Substitutions in a minibinder against a Chitinophagia single-stranded DNA-binding protein

The target was a single-stranded DNA-binding protein from Chitinophagia, or possibly one domain of it.

Target sequence: MKAIKNRVQLMGHLGADPDIKIFDATKKLANFKLAVNDRYKNAKGEWLDETQWFNVVAWSKLAVYAEKYLGKGTEVAIEGRLINKSYTDKNAVKRISTDVIVSEILILSKKKEVV

The starting design was a 94-residue minibinder with two helices and three strands.

Starting sequence: GSEEELKRMADEVKEIAKKIWEKIGKELGVDVSKYSLNWHLEREGDVAYLYLYLDHEGEIIPLAPFEFTLDEDDEEKALAKLKEFEKALKKALQ

A model of the two together, with the target as the first chain:
Amino acid sequence: MKAIKNRVQLMGHLGADPDIKIFDATKKLANFKLAVNDRYKNAKGEWLDETQWFNVVAWSKLAVYAEKYLGKGTEVAIEGRLINKSYTDKNAVKRISTDVIVSEILILSKKKEVV
Amino acid sequence: GSEEELKRMADEVKEIAKKIWEKIGKELGVDVSKYSLNWHLEREGDVAYLYLYLDHEGEIIPLAPFEFTLDEDDEEKALAKLKEFEKALKKALQ
């Protein structure tokens, strides 16, 4: 089962249209934020909402797909892997950010039209 | 060709690119520690693509794609393309 070493599945909505970066005509990436909502009941019986934001990167053919079909509010299910990146901030502190590198995208609903 | 050979060539290009990145940053007086040099390797059939880019707090600056096939010329082609990478770095940092 070699596919389980680094695998994540998420379902949520795009927060904005994908950001496209072009290396050449067919070699691009799409970057978008995915909002994953969870609703739960606390000990007092009150309903609470939590939203987790994930940075998602699609490469090449999936970037073209994302550019063409995904937009703000689109609901998707994705499968991919986690990649950690390091950088140094203004205060010379080493930080880590995490991206989801997507391998599959399934549109669950298109962006909601204004009622 | 094998996937191991393509990965080995990509790793060699990545190590040379890191040295070029540090050299150019020093030459231009840029604090390279504020950026991350990153890569992504992708395969389509017998061809592999290595994408190199800078990352600064989520902002991606694309630099170069490298294309590899398994034949005798691929290492020389990759090394020649590192000169184009160096030019792209100077432009991106100025």

It met the target with its strands and nearby loops. The binder's His40, Tyr51 and Tyr53 lay against target Trp59, and both tyrosines also touched target Phe23. Binder Asp55 formed a salt bridge with target Lys85, while binder Ser33 and Ser36 hydrogen-bonded to the target backbone at Thr88 and Ser86, respectively.

All structures and binding changes described here were computed by a structure prediction model, and none was measured. Each mutant was made from, and compared with, the best design up to that point, called the working design.

Mutant 1. Leu63Pro altered a residue in the binder's third strand that only grazed target Phe23. Predicted affinity fell sharply, and the model could not place the binder with confidence. Proline lacks a backbone NH and restricts the chain's angles, so it may have distorted the strand.

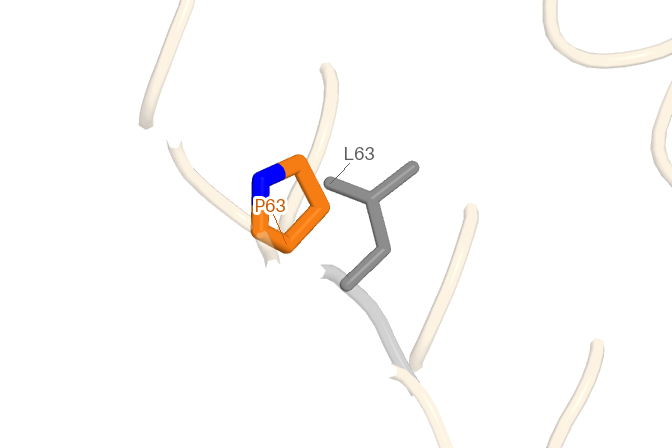
Leu63Pro is shown with the old side chain in gray and the new in orange; target residues, blue in these close-ups, are too distant to appear here. The close-ups each come from a single predicted structure, whose polar contacts are dashed; the text follows the consensus of the predictions, so the two can differ.

Mutant 2. Glu42Trp replaced a first-strand residue that hydrogen-bonded to target Ser60. The result was a large predicted loss, with no reliable bound arrangement. A bulky indole probably could not reproduce the carboxylate's hydrogen bond, and it may have crowded this polar spot.

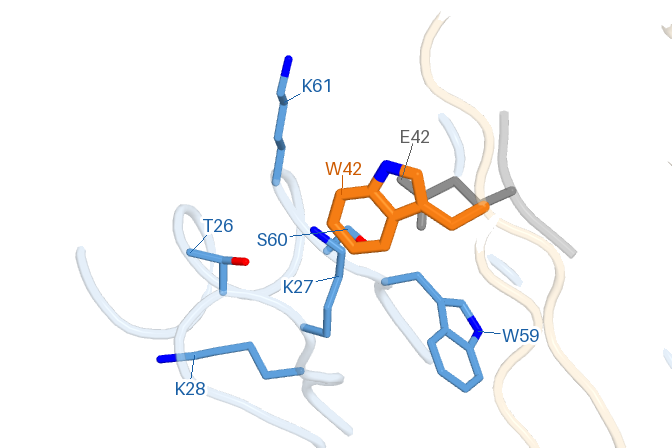
Glu42Trp is shown near target Lys27, Trp59, Ser60 and Lys61.

Mutant 3. Pro65Ala changed a third-strand proline that rested on target Phe23. Predicted affinity rose, and this mutant became the working design. The binder moved: Ala65 lay against target Tyr65 and made a backbone-to-backbone hydrogen bond with target Ile105, while the Ser33 backbone bond to target Thr88 and the packing of Asn38 and Asp55 on target Lys85 were lost. Removing proline restores a backbone NH, which likely helped the third strand pair with the target's strand.

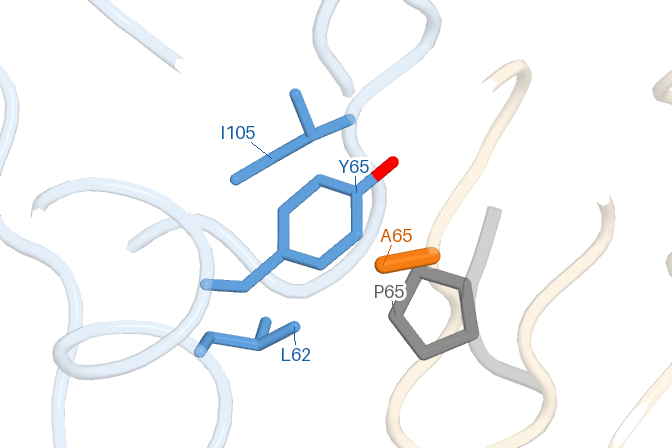
Pro65Ala is shown with target Leu62, Tyr65 and Ile105.

Mutant 4. Pro62Val replaced another third-strand proline, which now nestled against target Tyr69 and Ile107. Predicted affinity dropped steeply, and no dependable placement emerged. Valine is hydrophobic and similar in size, so the position seemed to need something particular to proline, perhaps its ring shape or its hold on the backbone.

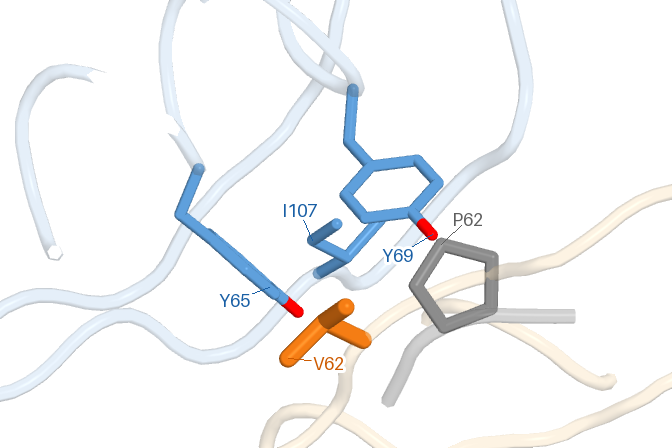
Pro62Val is shown with target Tyr65, Tyr69 and Ile107.

Mutant 5. Ala88Tyr enlarged a second-helix residue that just brushed target Leu106. Predicted affinity was essentially unchanged, and the alanine was kept. The tyrosine reached target Leu106 and Leu108, and the binder shifted. The added packing may have been offset by the cost of accommodating the ring.

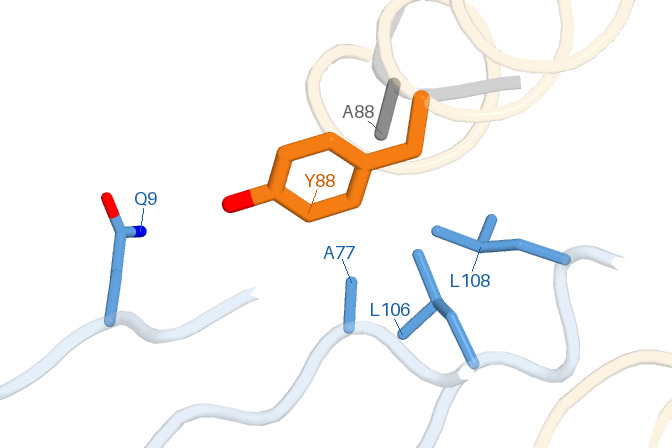
Ala88Tyr is shown with target Gln9, Ala77, Leu106 and Leu108.

Mutant 6. Leu63Ile + Glu67Leu changed two third-strand residues. Leu63 had a backbone hydrogen bond with target Ile107, while Glu67 had one with target Ser103 and lay against both that serine and target Leu62. The pair brought a predicted loss. Ile63 made only glancing contact with target Phe23, and Leu67 had no consistent partner. Losing the strand pairing was the likely cause, though neither substitution was tested alone. Even backbone bonds can depend on the side chains around them.

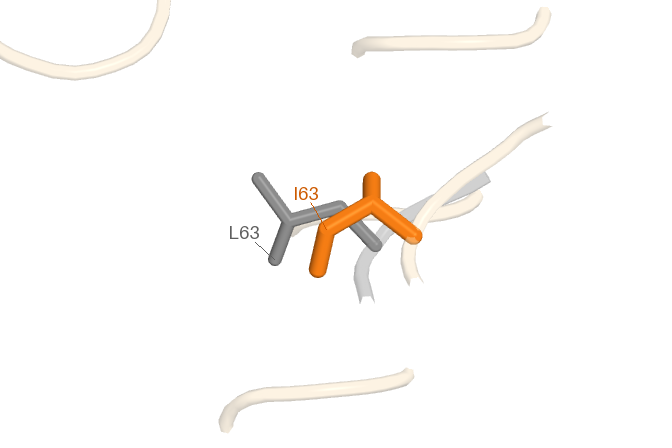
Leu63Ile is shown, with no target residue near enough to draw.

Mutant 7. Pro62Lys put a long, charged side chain in place of the proline lying on target Tyr69 and Ile107. A large predicted loss followed, and the model found no convincing complex. Since valine had fared similarly, charge alone was an unlikely explanation. Both results pointed to the removal of the proline ring.

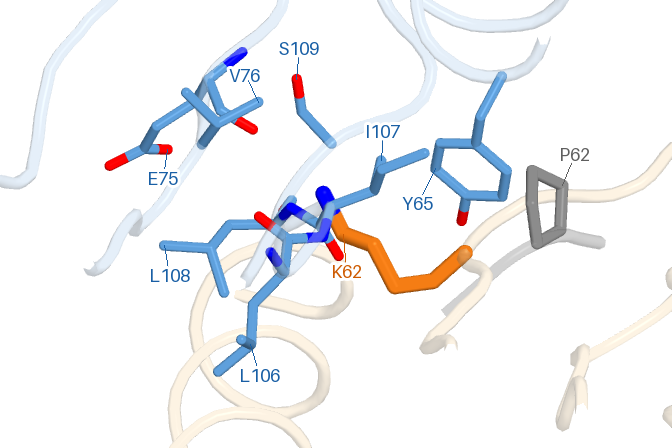
Pro62Lys is shown near target Tyr65, Glu75, Leu106, Ile107 and Leu108.

Mutant 8. Ala65Ile enlarged the third-strand residue that touched target Tyr65 and bonded to the backbone of target Ile105. Predicted affinity fell. The isoleucine kept that bond and pressed against target Leu62, Tyr65 and Ile105, while the binder shifted and its Lys81 gained a salt bridge to target Glu79. Despite these added contacts, the branched side chain was probably too bulky for the fit that alanine allowed.

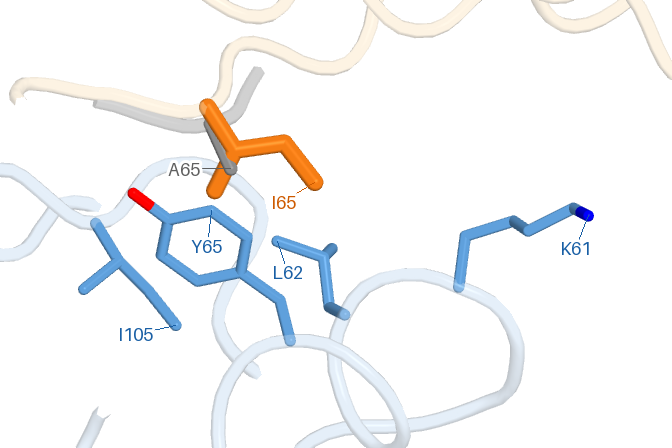
Ala65Ile is shown with target Lys61, Leu62, Tyr65 and Ile105.

Mutant 9. Ser33Glu + Phe85Leu changed a loop serine that no longer had a steady target contact and a second-helix phenylalanine that leaned on target Leu106. The predicted gain was large, and both substitutions entered the working design. Neither new residue touched the target consistently, but the binder shifted and its Ile16, in the first helix, came to rest on target Leu106. The smaller leucine may have made room for this arrangement, although the contribution of each substitution remained unknown.

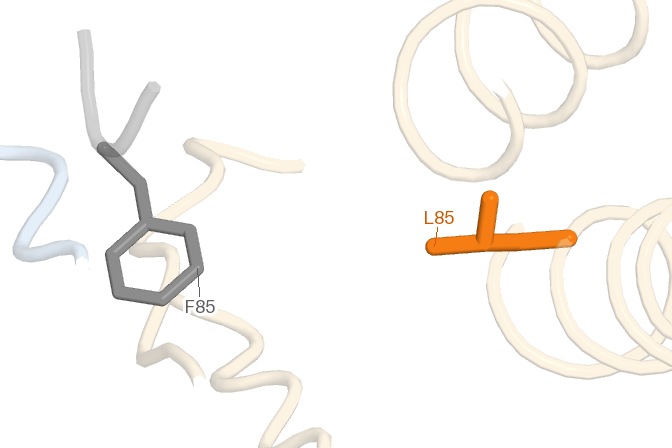
Phe85Leu is shown, with no target residue within drawing distance.

Mutant 10. Lys34Gln + Thr69Phe altered a loop residue and a third-strand residue, neither in regular contact with the target. Predicted affinity declined. The new side chains made no lasting target contacts either, so the interface offered no direct explanation.

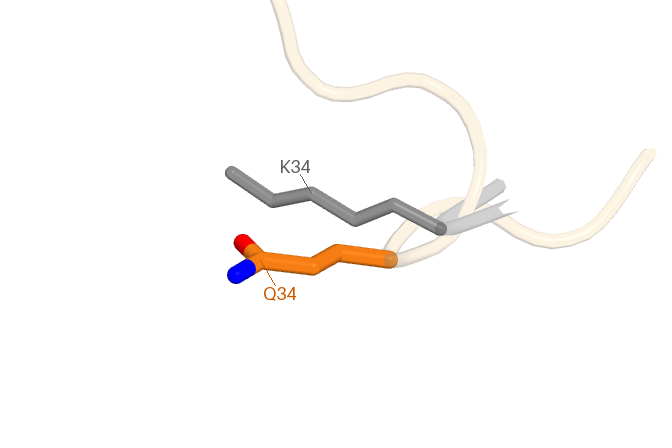
Lys34Gln is shown without target residues, as none lies close by.

Mutant 11. Leu63Gln + Ala64Ser made two third-strand neighbors polar. Leu63 had its backbone bond with target Ile107, while Ala64 touched target Leu106 and hydrogen-bonded through its backbone to target Tyr65. The outcome was a predicted loss. The binder adopted a different pose, with Gln63 skimming target Lys21 and Ser64 holding no steady contact. Polar side chains may have suited this largely hydrophobic stretch poorly, but the two effects could not be separated.

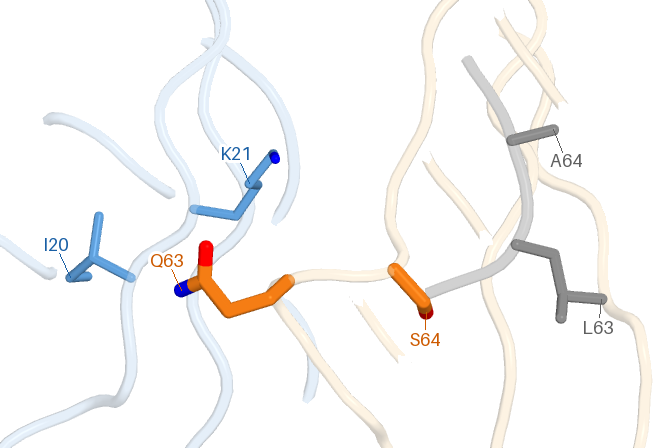
Leu63Gln + Ala64Ser is shown with target Ile20 and Lys21.

Mutant 12. Lys34Gln was tested alone, at a loop position with no stable target contact. Predicted affinity held about level, and the lysine stayed. The glutamine also remained clear of the target. This suggested that the loss in mutant 10 came from Thr69Phe or from the combination, perhaps through an effect on the binder's own structure.

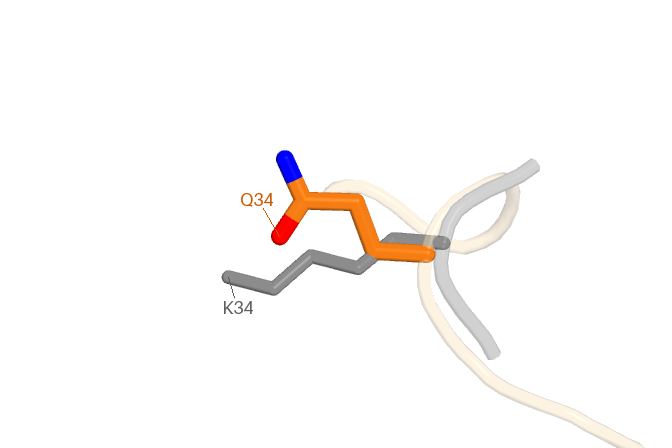
Lys34Gln is shown as a single substitution, with no target residue in range.

Mutant 13. Asp55Ile replaced a second-strand aspartate that had once paired with target Lys85 but now had no persistent partner on the target. Predicted affinity went down. The isoleucine found no steady partner either, and the binder shifted. The contacts did not account for the loss, though the aspartate may have supported the adjoining turn.

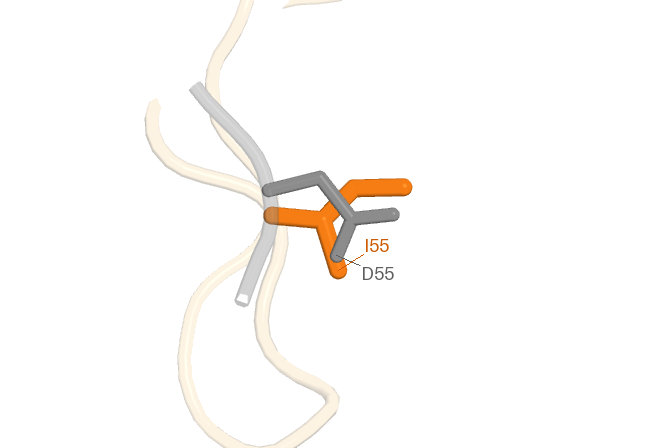
Asp55Ile is shown, with no target residue close enough to include.

Mutant 14. Tyr49Trp enlarged a second-strand aromatic residue that lay on target Lys61 and Leu62. Predicted affinity rose, and the substitution joined the working design. The tryptophan touched the same two residues, and binder Glu44 gained a salt bridge to target Lys61. The broader ring probably covered the leucine and the lysine's hydrocarbon stem more fully, and it may have steadied the lysine's charged tip near the glutamate.

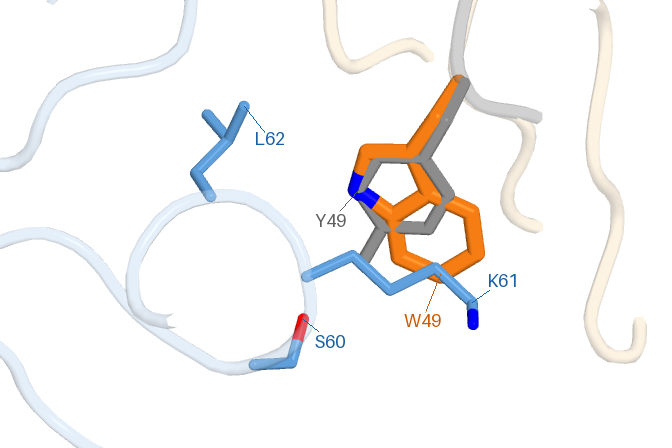
Tyr49Trp is shown with target Ser60, Lys61 and Leu62.

Mutant 15. Lys81Gly + Glu84Lys changed two second-helix residues that lacked consistent target contacts. Together they produced a large predicted loss. The binder shifted, leaving Gly81 in faint contact with target Glu104 and Leu106. Lys84 formed a salt bridge with target Glu104 and touched target Leu106, and binder Lys91 paired with target Glu75. However, the first helix lost the packing of Ile16 and Ile20 on target Leu106 and the salt bridge from Lys23 to target Glu75. The new charge pairs apparently did not make up for this, and glycine may also have weakened the second helix. Neither substitution was tested separately.

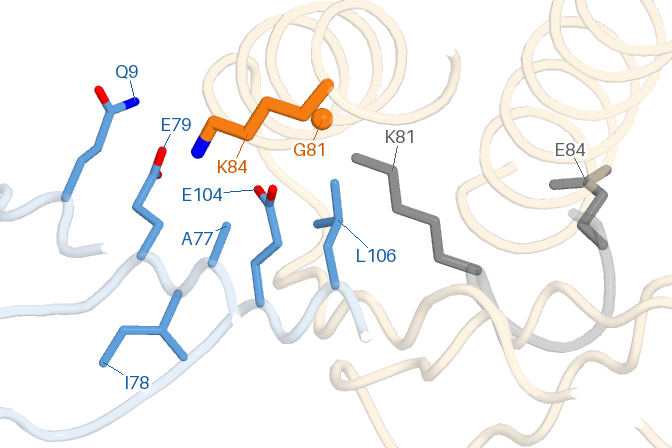
Lys81Gly + Glu84Lys is shown with target Glu79, Glu104 and Leu106.

Mutant 16. Ile16Glu introduced a charge at a first-helix position that rested on target Leu106. Predicted affinity fell steeply. The glutamate scarcely reached that leucine. A carboxylate is costly to bury against a hydrocarbon side chain, so the substitution probably removed useful packing and resisted burial as well.

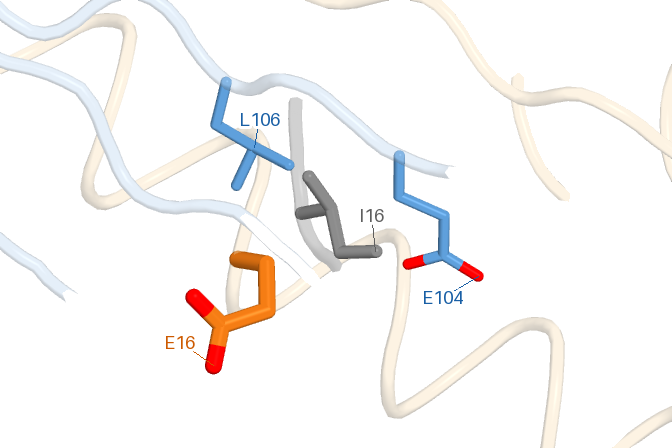
Ile16Glu is shown with target Glu104 and Leu106.

The best design overall was mutant 14, carrying Ser33Glu + Tyr49Trp + Pro65Ala + Phe85Leu. It had a confidently modelled interface and a large predicted gain over the start.

Final sequence: GSEEELKRMADEVKEIAKKIWEKIGKELGVDVEKYSLNWHLEREGDVAWLYLYLDHEGEIIPLAAFEFTLDEDDEEKALAKLKELEKALKKALQ

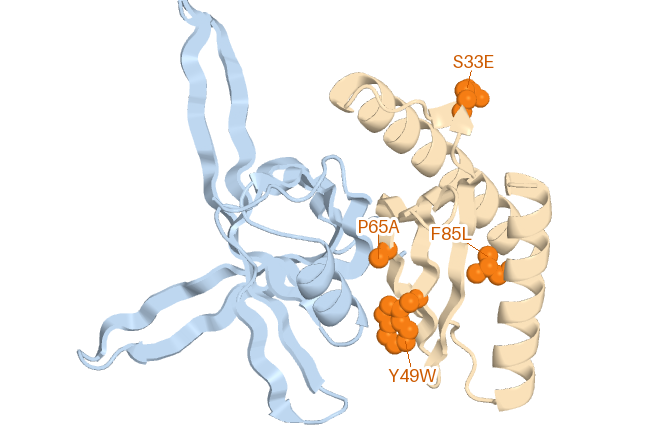
The final complex is shown with the target in pale blue, the binder in pale orange and the side chains that differ from the start as orange spheres.

The predictions favored a binder that paired its third strand with the target's strand, through backbone bonds from binder Leu63, Ala65 and Glu67 to target Ile107, Ile105 and Ser103, respectively. Along that strand they preferred proline at binder position 62, against target Tyr69 and Ile107, and a small residue with a free backbone NH at position 65.

On one side of this pairing, the predictions favored hydrophobic cover for target Leu106, supplied by binder Ile16, Ile20, Ala64 and Phe66, with binder Lys23 bridging to target Glu75 nearby. On the other, they favored aromatic residues against the target's helix, with binder Trp49 on Lys61 and Leu62 and binder Tyr51 on Tyr65. The acidic binder residues Glu42 and Glu44 complemented target Lys61.

The predictions argued against replacing the binder's Pro62, adding bulk at position 65, putting a negative charge at position 16, and making changes around positions 63, 64 and 67 that disrupted the strand pairing. Extra contacts brought no predicted gain in several mutants where the binder moved, so each new contact was best judged alongside what happened to the rest of the interface.